The target is FlbT, a repressor of flagellar biosynthesis from Phyllobacteriaceae. Its binding site combines a lysine-rich stretch of beta strands with neighboring loops and helices, and the binder is a 63-residue minibinder.

Target sequence: MKSRLKIALKPGETIYVNGAVISVDRKVSLEFHNDVKFLLQNHVMQAEDATSPLRRLYLAVQTILMNAEAADQSRSQLGEIMPGLLDTFRDGDMPAKLGDIDRMVAAGQFYEALRSIRSLFPQEDALLGRALGDGNKRTPVAAA

Starting binder sequence: MESYEKIIIHKGKKVKLKLVEDDEIIYLYIDGKFHLMANDDPGESLAEQLDYYEDFAIEELNQ

The predicted pose of the binder on its target:
Amino acid sequence: MKSRLKIALKPGETIYVNGAVISVDRKVSLEFHNDVKFLLQNHVMQAEDATSPLRRLYLAVQTILMNAEAADQSRSQLGEIMPGLLDTFRDGDMPAKLGDIDRMVAAGQFYEALRSIRSLFPQEDALLGRALGDGNKRTPVAAA
Amino acid sequence: MESYEKIIIHKGKKVKLKLVEDDEIIYLYIDGKFHLMANDDPGESLAEQLDYYEDFAIEELNQ
């Protein structure tokens, strides 16, 4: 059974879809009837925020997804970053997760790779002694 | 990792809105099935955003 992806966008929000950067001037709901490569606005990393090795990895993978002409240079950057990450993150399941990310990128599974990288940000922050979630943080109002 | 949920019942259907804080995305489910996603807007309160998407879900169910 085919799953349909639906995305709500507010006026002024953007989305990346299959090489297009789309903005809307009204409240809309987008429904995709087939698989697309997409990236939501909140998941787009700005270059000035790529201040750690794992965030630099994120930016490199993001660039491969968003800009085919920059992909070769971004793959070279990825190859320079990964050995240092593997050296830094030697405990627990981090080496396995980094290996999975490398395999996802090689297989063209960029959205999945980006999600996996984001899931590792708290562990990087803990190792580097950084405050968790440097971006916009919100205190939880309710749990469960 | 923290999440925030709001659940309402409309026309016998369970509407769940979920915000996963570290993902910065709002997810909407109807009767347990994923229905839509949207960007979390940290410039707006959680209550206002959840009310906005609650109204959105209600409008779709009234079609």
């Amino acid at each position: 059974m085919k799953s349909r992806l639906k995305i709500a966008l507010k006026p002024g929000e953007t989305i990346y879809v299959n090489g297009a950067v789309i903005s809307v001037d009204r409240k809309v709901s987008l429904e995709f009837h087939n698989d697309v490569k997409f990236l939501l606005q909140n998941h787009v990393m700005q270059a000035e925020d790529a201040t750690s090795p794992l965030r630099r990895l994120y930016l490199a993978v993001q660039t491969i997804l968003m800009n085919a002409e920059a992909a070769d240079q971004s793959r070279s950057q990825l190859g320079e970053i990964m050995p240092g990450l593997l050296d830094t993150f030697r405990d627990g399941d981090m080496p396995a997760k980094l290996g999975d990310i490398d395999r996802m990128v090689a297989a063209g599974q960029f959205y999945e790779a980006l999600r996996s990288i984001r899931s590792l940000f708290p562990q990087e922050d803990a190792l580097l002694g950084r405050a968790l979630g440097d971006g916009n943080k919100r205190t939880p109002v309710a749990a469960a | 990792m923290e999440s925030y949920e709001k659940i309402i019942i409309h026309k016998g259907k369970k509407v769940k809105l979920k915000l996963v804080e570290d993902d910065e995305i709002i997810y909407l489910y109807i009767d347990g099935k994923f229905h839509l996603m949207a960007n979390d807007d940290p410039g707006e309160s959680l209550a206002e955003q959840l009310d906005y998407y609650e109204d959105f879900a209600i409008e779709e169910l009234n079609q």

At the outset, the binder's fourth strand pairs with the target backbone at Lys6 and Ala8. The binder's helix lies against target Lys10, Lys27 and Ser29, while its loops reach target Asn42, His43 and Arg118. Every structure and effect on binding here is computed rather than measured. Each step is compared with the baseline, meaning the best design so far, and its substitutions are carried forward only if they improve on it.

Taken on its own, the first substitution, Met37Leu in the fourth strand, is predicted to disfavor binding. Methionine reaches a hydrophobic patch formed by target Leu5, Ile7, Phe38 and Leu40. Leucine preserves the backbone pairing but meets only Leu5 and Leu40 of that patch, which suggests that a longer, unbranched side chain fits it better.

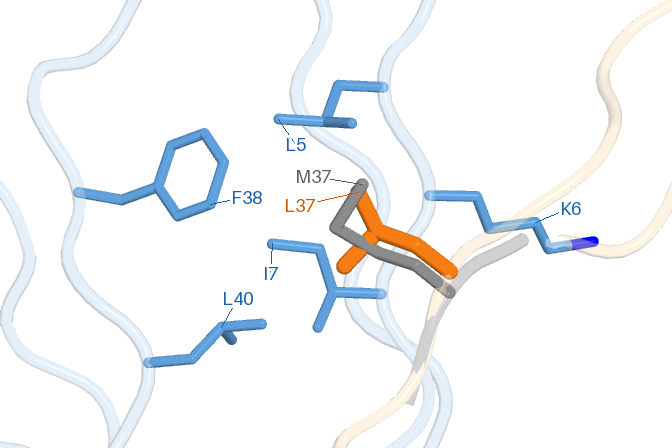
Met37Leu near target Leu5, Lys6, Ile7, Phe38 and Leu40, with the old side chain gray, the new one orange and target residues blue. Only one of the repeated predictions is pictured each time, with dashes for its possible hydrogen bonds; the text counts only contacts that most of the models share.

The calculations indicate that Ile25Val, in the third strand, disfavors complex formation. Valine still rests against target Leu40 and His43, and polar contacts appear elsewhere, but binder Met37 loses touch with target Leu5. Isoleucine's extra carbon may help seat this hydrophobic region.

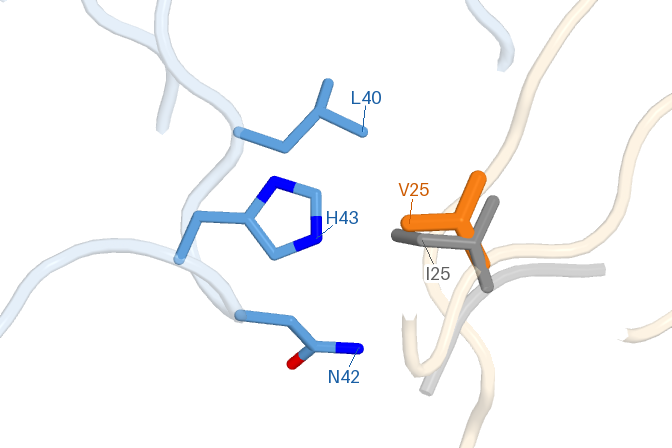
Ile25Val beside target Leu40, Asn42 and His43.

All told, the Ala38Arg variant is predicted to bind far more weakly. This fourth-strand alanine sits against target Ala8, where the two backbones pair. With arginine no reliable bound arrangement emerges, so there are no new contacts to inspect. A plausible explanation is that a long, charged side chain has no room here.

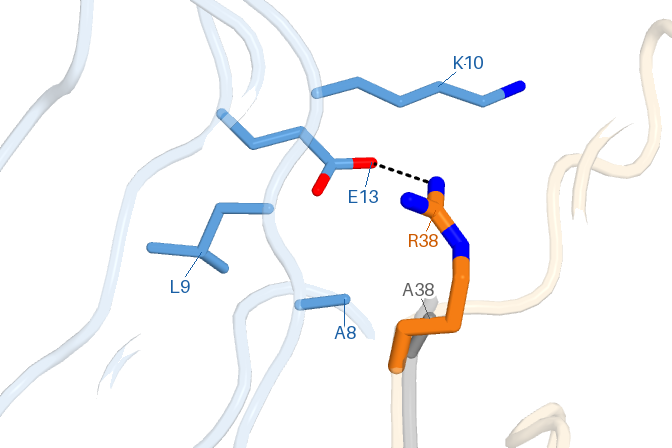
Ala38Arg with target Ala8, Leu9, Lys10 and Glu13.

The next step, Leu36Glu on the same strand, looks like a wash in the predictions. Leucine lies against target Lys6 and Ala8. Glutamate keeps both, touches target Ile7, and hydrogen bonds to target Ser29 and the Ala8 backbone, while binder Met37 loses its own contact with Ile7. That loss, or the cost of stripping water from a carboxylate, may cancel the new bonds.

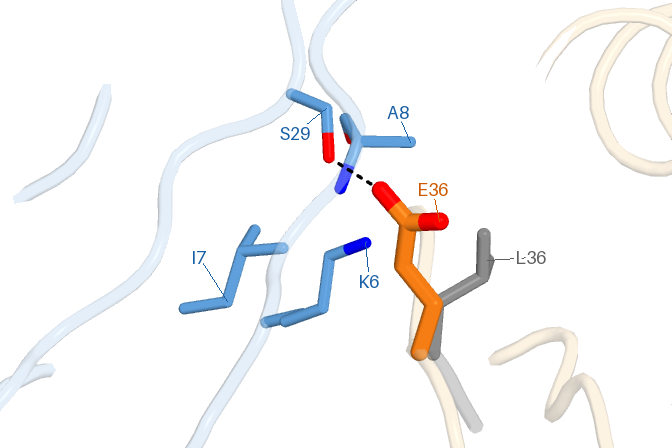
Leu36Glu among target Lys6, Ile7, Ala8 and Ser29.

With Leu19Phe, in the second strand, computed binding comes out weaker than for the baseline. Neither residue makes a lasting contact with the target, yet the binder shifts, and among the contacts it gives up are those from binder Asp23 to target His43 and from binder Met37 to target Leu5. The larger ring probably acts indirectly, through the binder's own packing.

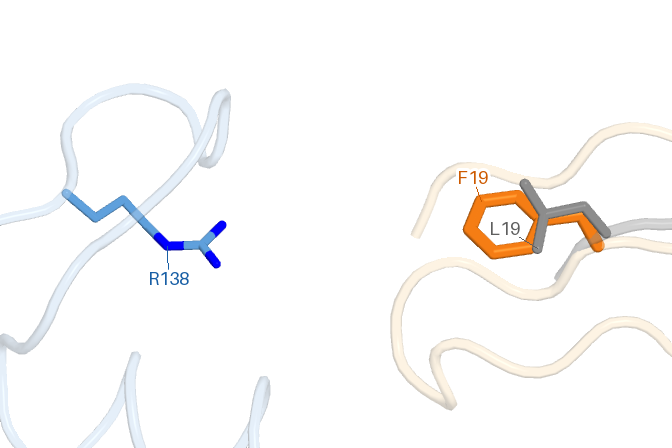
Leu19Phe shown with target Arg138.

Predicted binding after Glu60Asp, in the helix, is improved. Both acids form a salt bridge with target Lys6, but with the shorter one the helix gains other contacts: binder Tyr52 makes a backbone hydrogen bond with target Lys27, binder Asp55 pairs with that lysine's charge, and binder Tyr53 meets target Ala8. A shorter link may let the helix settle more closely. This design becomes the baseline.

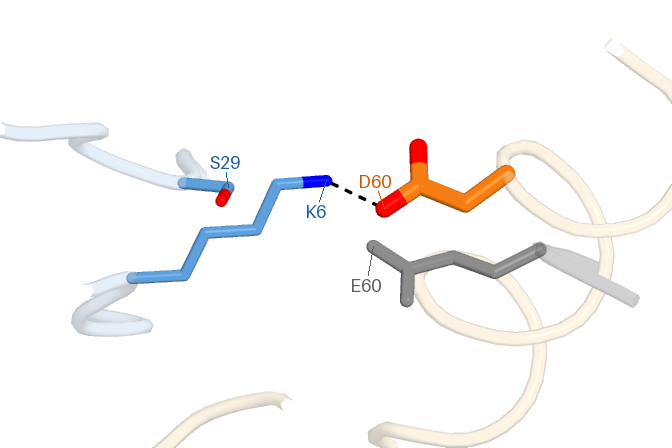
Glu60Asp next to target Lys6 and Ser29.

Taken alone, the helix substitution Tyr52Thr appears to disfavor binding in the model. Tyrosine lies along target Lys10 and Lys27 and has the backbone hydrogen bond with Lys27, whereas threonine only grazes Lys27. An aromatic ring offers a broad surface to the hydrocarbon part of a lysine, and threonine is probably too small to replace it.

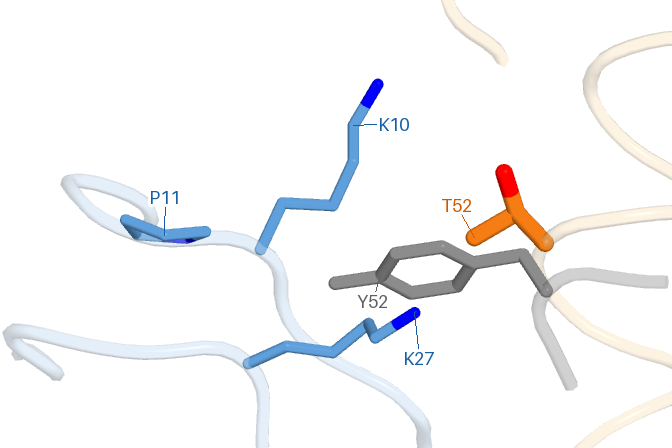
Tyr52Thr facing target Lys10, Pro11 and Lys27.

The calculations indicate that Glu24Asn in a loop, together with Tyr53Glu in the helix, disfavors complex formation. Asparagine retains the backbone hydrogen bond to target Asn42 and adds some packing there. Glutamate gives up tyrosine's firm contact with target Ala8, and the salt bridge from binder Asp55 to target Lys27 disappears. The visible losses lie along the helix, but the two effects cannot be separated.

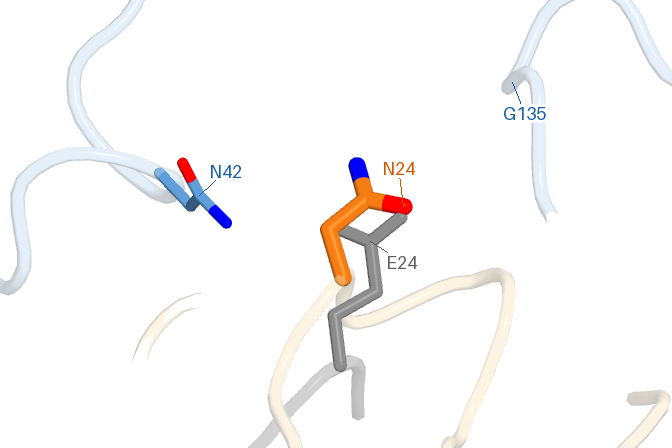
Glu24Asn near target Asn42 and Gly135.

Overall, the variant with Asn39Lys in the fourth strand and Glu44Asp in the following loop is expected to bind much like the baseline. Lysine stays against target Glu13 and Asn42 but lacks asparagine's hydrogen bonds to Glu13 and to the target backbone at Gln41 and Asn42. Either acid at binder position 44 pairs with target Lys10. Attraction between the new lysine and Glu13 might offset the missing bonds. Neither substitution is kept.

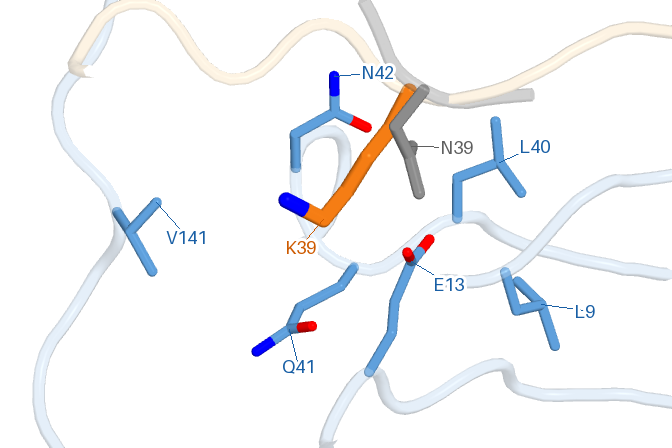
Asn39Lys with target Glu13, Gln41, Asn42 and their neighbors.

The mutant combining Glu24Gly in the loop and His35Ser in the fourth strand looks like an improvement in predicted binding. Glycine keeps the backbone hydrogen bond to target Asn42, and serine, like histidine, only brushes target Lys6. Elsewhere, binder Met1 meets target Pro122 and binder Phe56 gains a backbone hydrogen bond with Lys6, while salt bridges to target Arg118 and Lys27 are lost. These exchanges do not clearly explain the gain, and both substitutions enter the baseline.

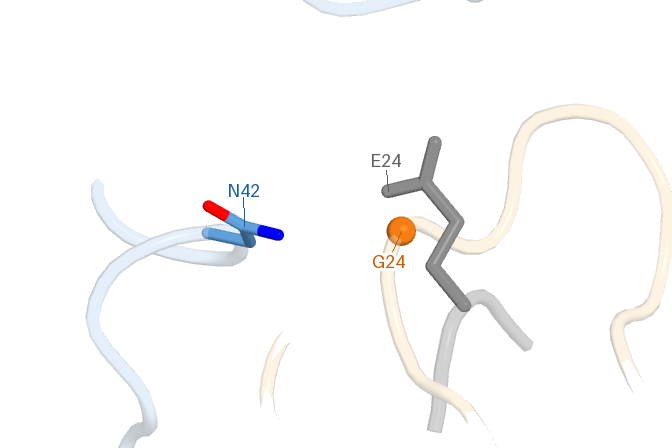
Glu24Gly beside target Asn42.

With Tyr53Leu, modelled binding comes out weaker than for this baseline. Tyrosine rests on target Ala8, but leucine hardly reaches it, and the binder moves. The salt bridge from binder Asp55 to target Lys27 returns without making up the difference, suggesting that the ring's reach helps position the helix.

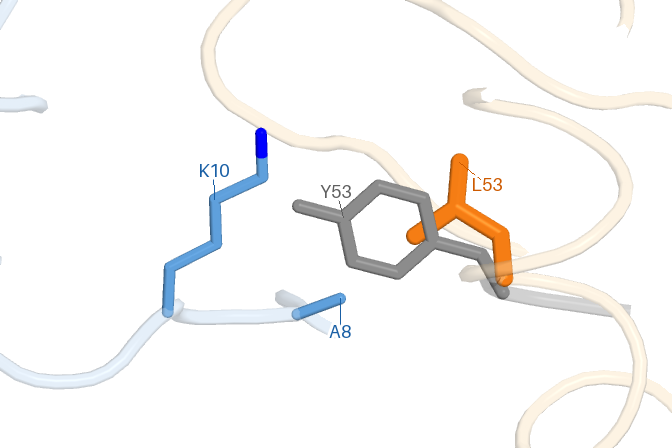
Tyr53Leu opposite target Ala8 and Lys10.

Predicted binding after Met37Leu plus Asn62Asp, near the end of the helix, is reduced. Leucine trades methionine's contact with target Phe38 for one with Leu40, and binder Ala38 parts from target Ala8. Binder position 62 only skims target Arg4 in either form. The result agrees with the earlier Met37Leu step, although the aspartate may contribute.

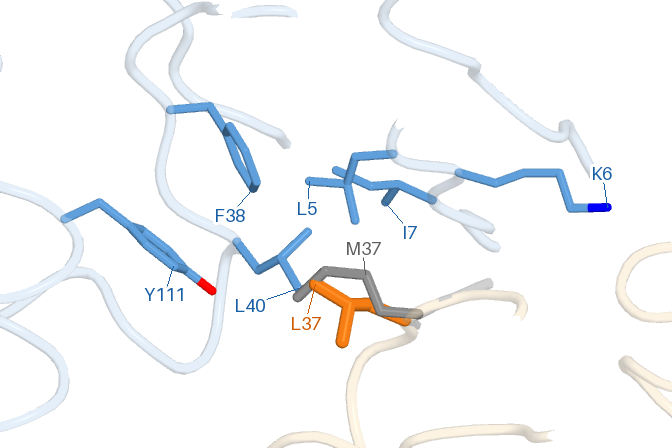
Met37Leu amid target Leu5, Lys6, Ile7, Phe38, Leu40 and Tyr111.

Taken together, Leu36Thr and Tyr53Leu are predicted to disfavor binding strongly. Threonine still touches target Lys6, but the new leucine again scarcely meets target Ala8. The binder shifts, losing contacts from its Ala38 to target Ala8 and from its Asp41 to target Lys10, along with its Tyr52 backbone bond to target Lys27. Since Tyr53Leu alone costs less against the same baseline, the short, polar threonine seems to add to the damage.

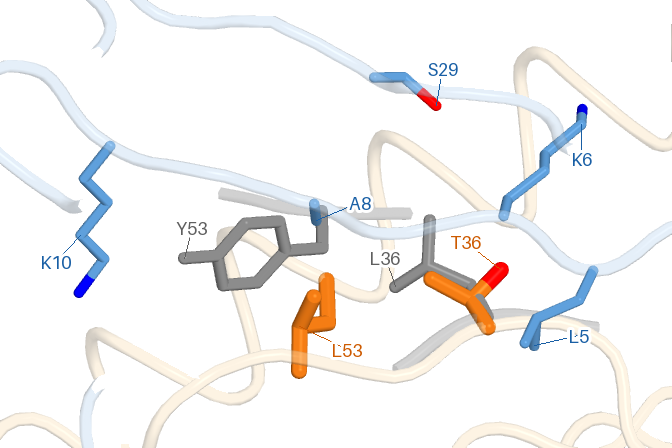
Leu36Thr and Tyr53Leu with target Leu5, Lys6, Ala8, Lys10 and Ser29.

The calculations indicate that Gly24His in the loop, with Leu46Arg in the helix, greatly disfavors complex formation. Histidine keeps the backbone bond to target Asn42 and adds packing against Asn42 and Lys137. Arginine puts a positive charge close to target Arg138, which leucine only grazed. The binder is displaced, and its Ala38 leaves target Ala8. Charge repulsion is a reasonable suspect, though histidine's bulk could also matter.

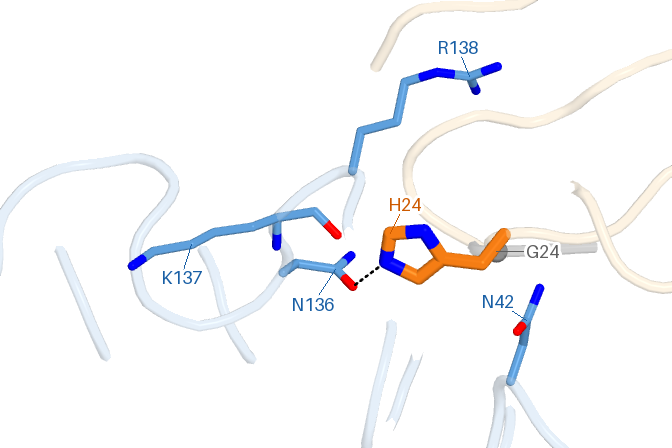
Gly24His near target Asn42, Asn136, Lys137 and Arg138.

All told, the variant carrying Asp40Tyr in a loop and Tyr52Trp in the helix is predicted to bind much more weakly. The new tyrosine holds the backbone bond to target Asn42 but cannot replace aspartate's salt bridge with target Arg138. Tryptophan still lies against target Lys27, but loses the backbone bond to it and the contact with target Lys10. The binder shifts, and either substitution could be responsible.

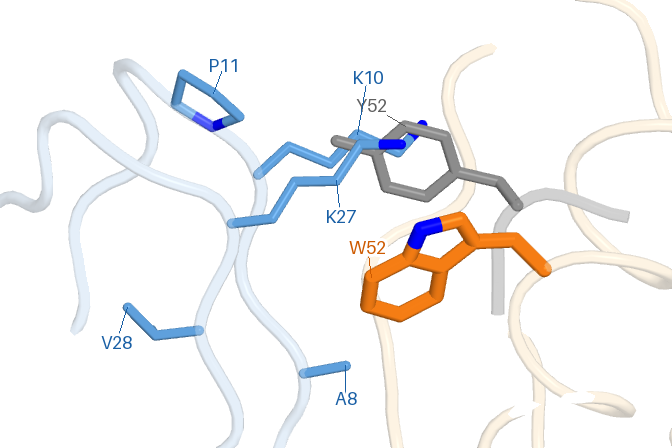
Tyr52Trp with target Ala8, Lys10, Pro11, Lys27 and Val28.

The single loop mutant Glu44Asp looks like a wash for computed binding. Aspartate maintains the salt bridge with target Lys10 and adds a backbone hydrogen bond to target Arg138. The loop apparently accommodates either length of acid, and the baseline keeps its glutamate.

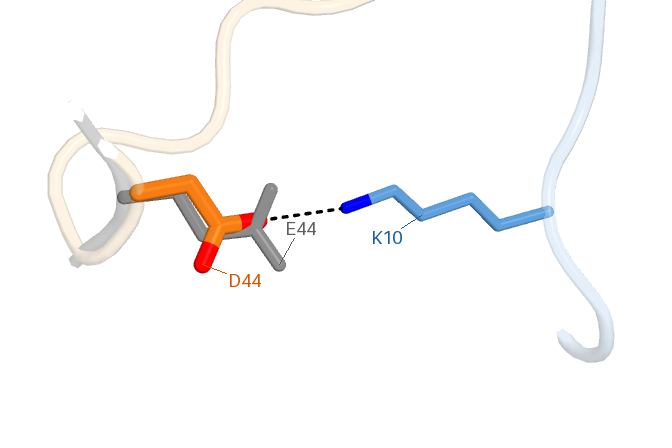
Glu44Asp beside target Lys10.

With Gly24Ala and Glu44Ser, predicted binding comes out about equal to the baseline. Alanine retains the backbone bond to target Asn42 and also nestles against it. Serine gives up the salt bridge with target Lys10 and gains a backbone bond to target Arg138. That salt bridge may be dispensable, unless the new contacts mask its loss. Neither substitution is carried forward.

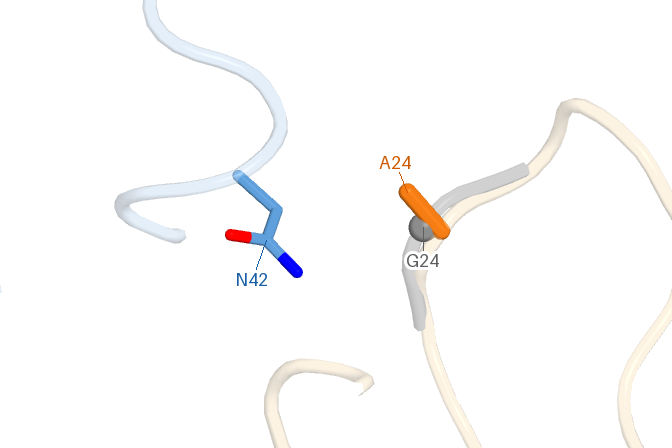
Gly24Ala next to target Asn42.

Modelled binding after the loop substitution Asp40Gln is reduced. The backbone bond to target Asn42 survives, but the neutral amide loses the salt bridge with target Arg138. The binder moves and sheds contacts with target Pro122, Ala8 and Lys27. A short acid seems to help hold this loop in place, which also fits the step containing Asp40Tyr.

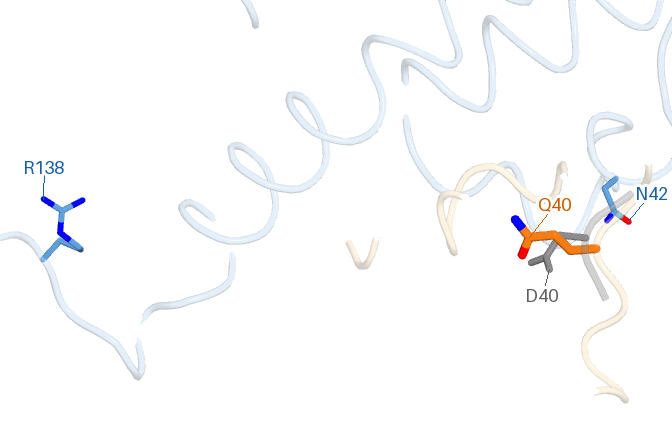
Asp40Gln with target Asn42 and Arg138.

Taken on its own, Leu36Met in the fourth strand is predicted to favor binding. Methionine lies against target Lys6 as leucine does, but the binder repositions. Binder Asp22 and Asp23 gain salt bridges with target Arg115, and Asp23 also with target Arg118, while binder Met1 leaves target Pro122 and binder Phe56 loses its backbone bond to Lys6. The flexible side chain may permit a better overall seating, and it is kept.

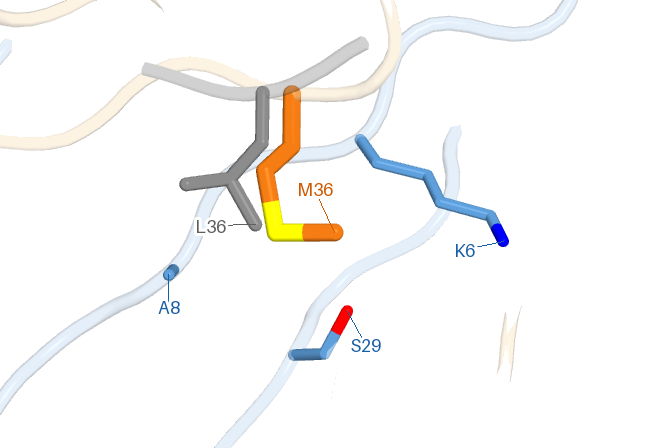
Leu36Met among target Lys6, Ala8 and Ser29.

This design is the best overall, carrying Glu24Gly, His35Ser, Leu36Met and Glu60Asp. It is predicted to bind far better than the starting design, and its interface is modelled with confidence.

Final binder sequence: MESYEKIIIHKGKKVKLKLVEDDGIIYLYIDGKFSMMANDDPGESLAEQLDYYEDFAIEDLNQ

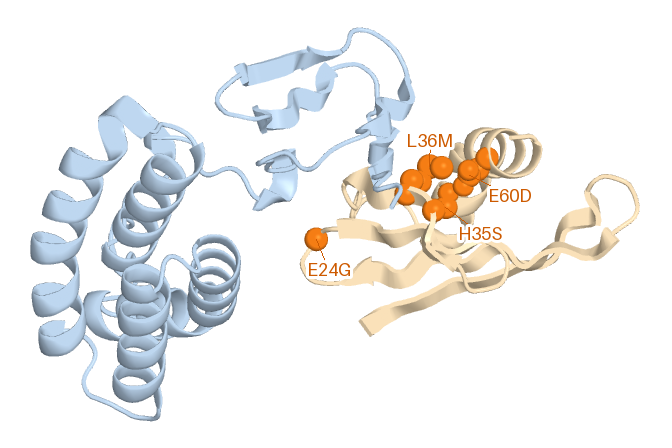
The whole final complex, with the target pale blue, the binder pale orange and side chains that differ from the start as orange spheres.

Against FlbT, the predictions favor a binder strand that pairs with the target backbone at Lys6 and Ala8. On that strand they favor a flexible methionine at position 36, a small alanine at 38, and Met37 reaching target Leu5, Phe38 and Leu40, with binder Ile25 also covering Leu40. On the binder's helix, they favor Tyr52 along target Lys10 and Lys27, Tyr53 on target Ala8, and the shorter acid, Asp60, opposite target Lys6. Binder Phe34 and Phe56 add further packing, though neither is varied.

Around this core, acidic binder residues complement the target's positive charges: Asp22 and Asp23 face its helical arginines, Asp41 and Asp55 its lysines, and aspartate is preferred to glutamine at position 40. Binder position 24 bonds through its backbone and appears comfortable as glycine or alanine, while positions 39 and 44 seem tolerant of the replacements tried. The predictions argue against arginine at 38, leucine at 37, phenylalanine at 19 and smaller side chains at 25, 52 or 53. On the less direct evidence of paired substitutions, they also argue against threonine at 36 and a positive charge beside target Arg138.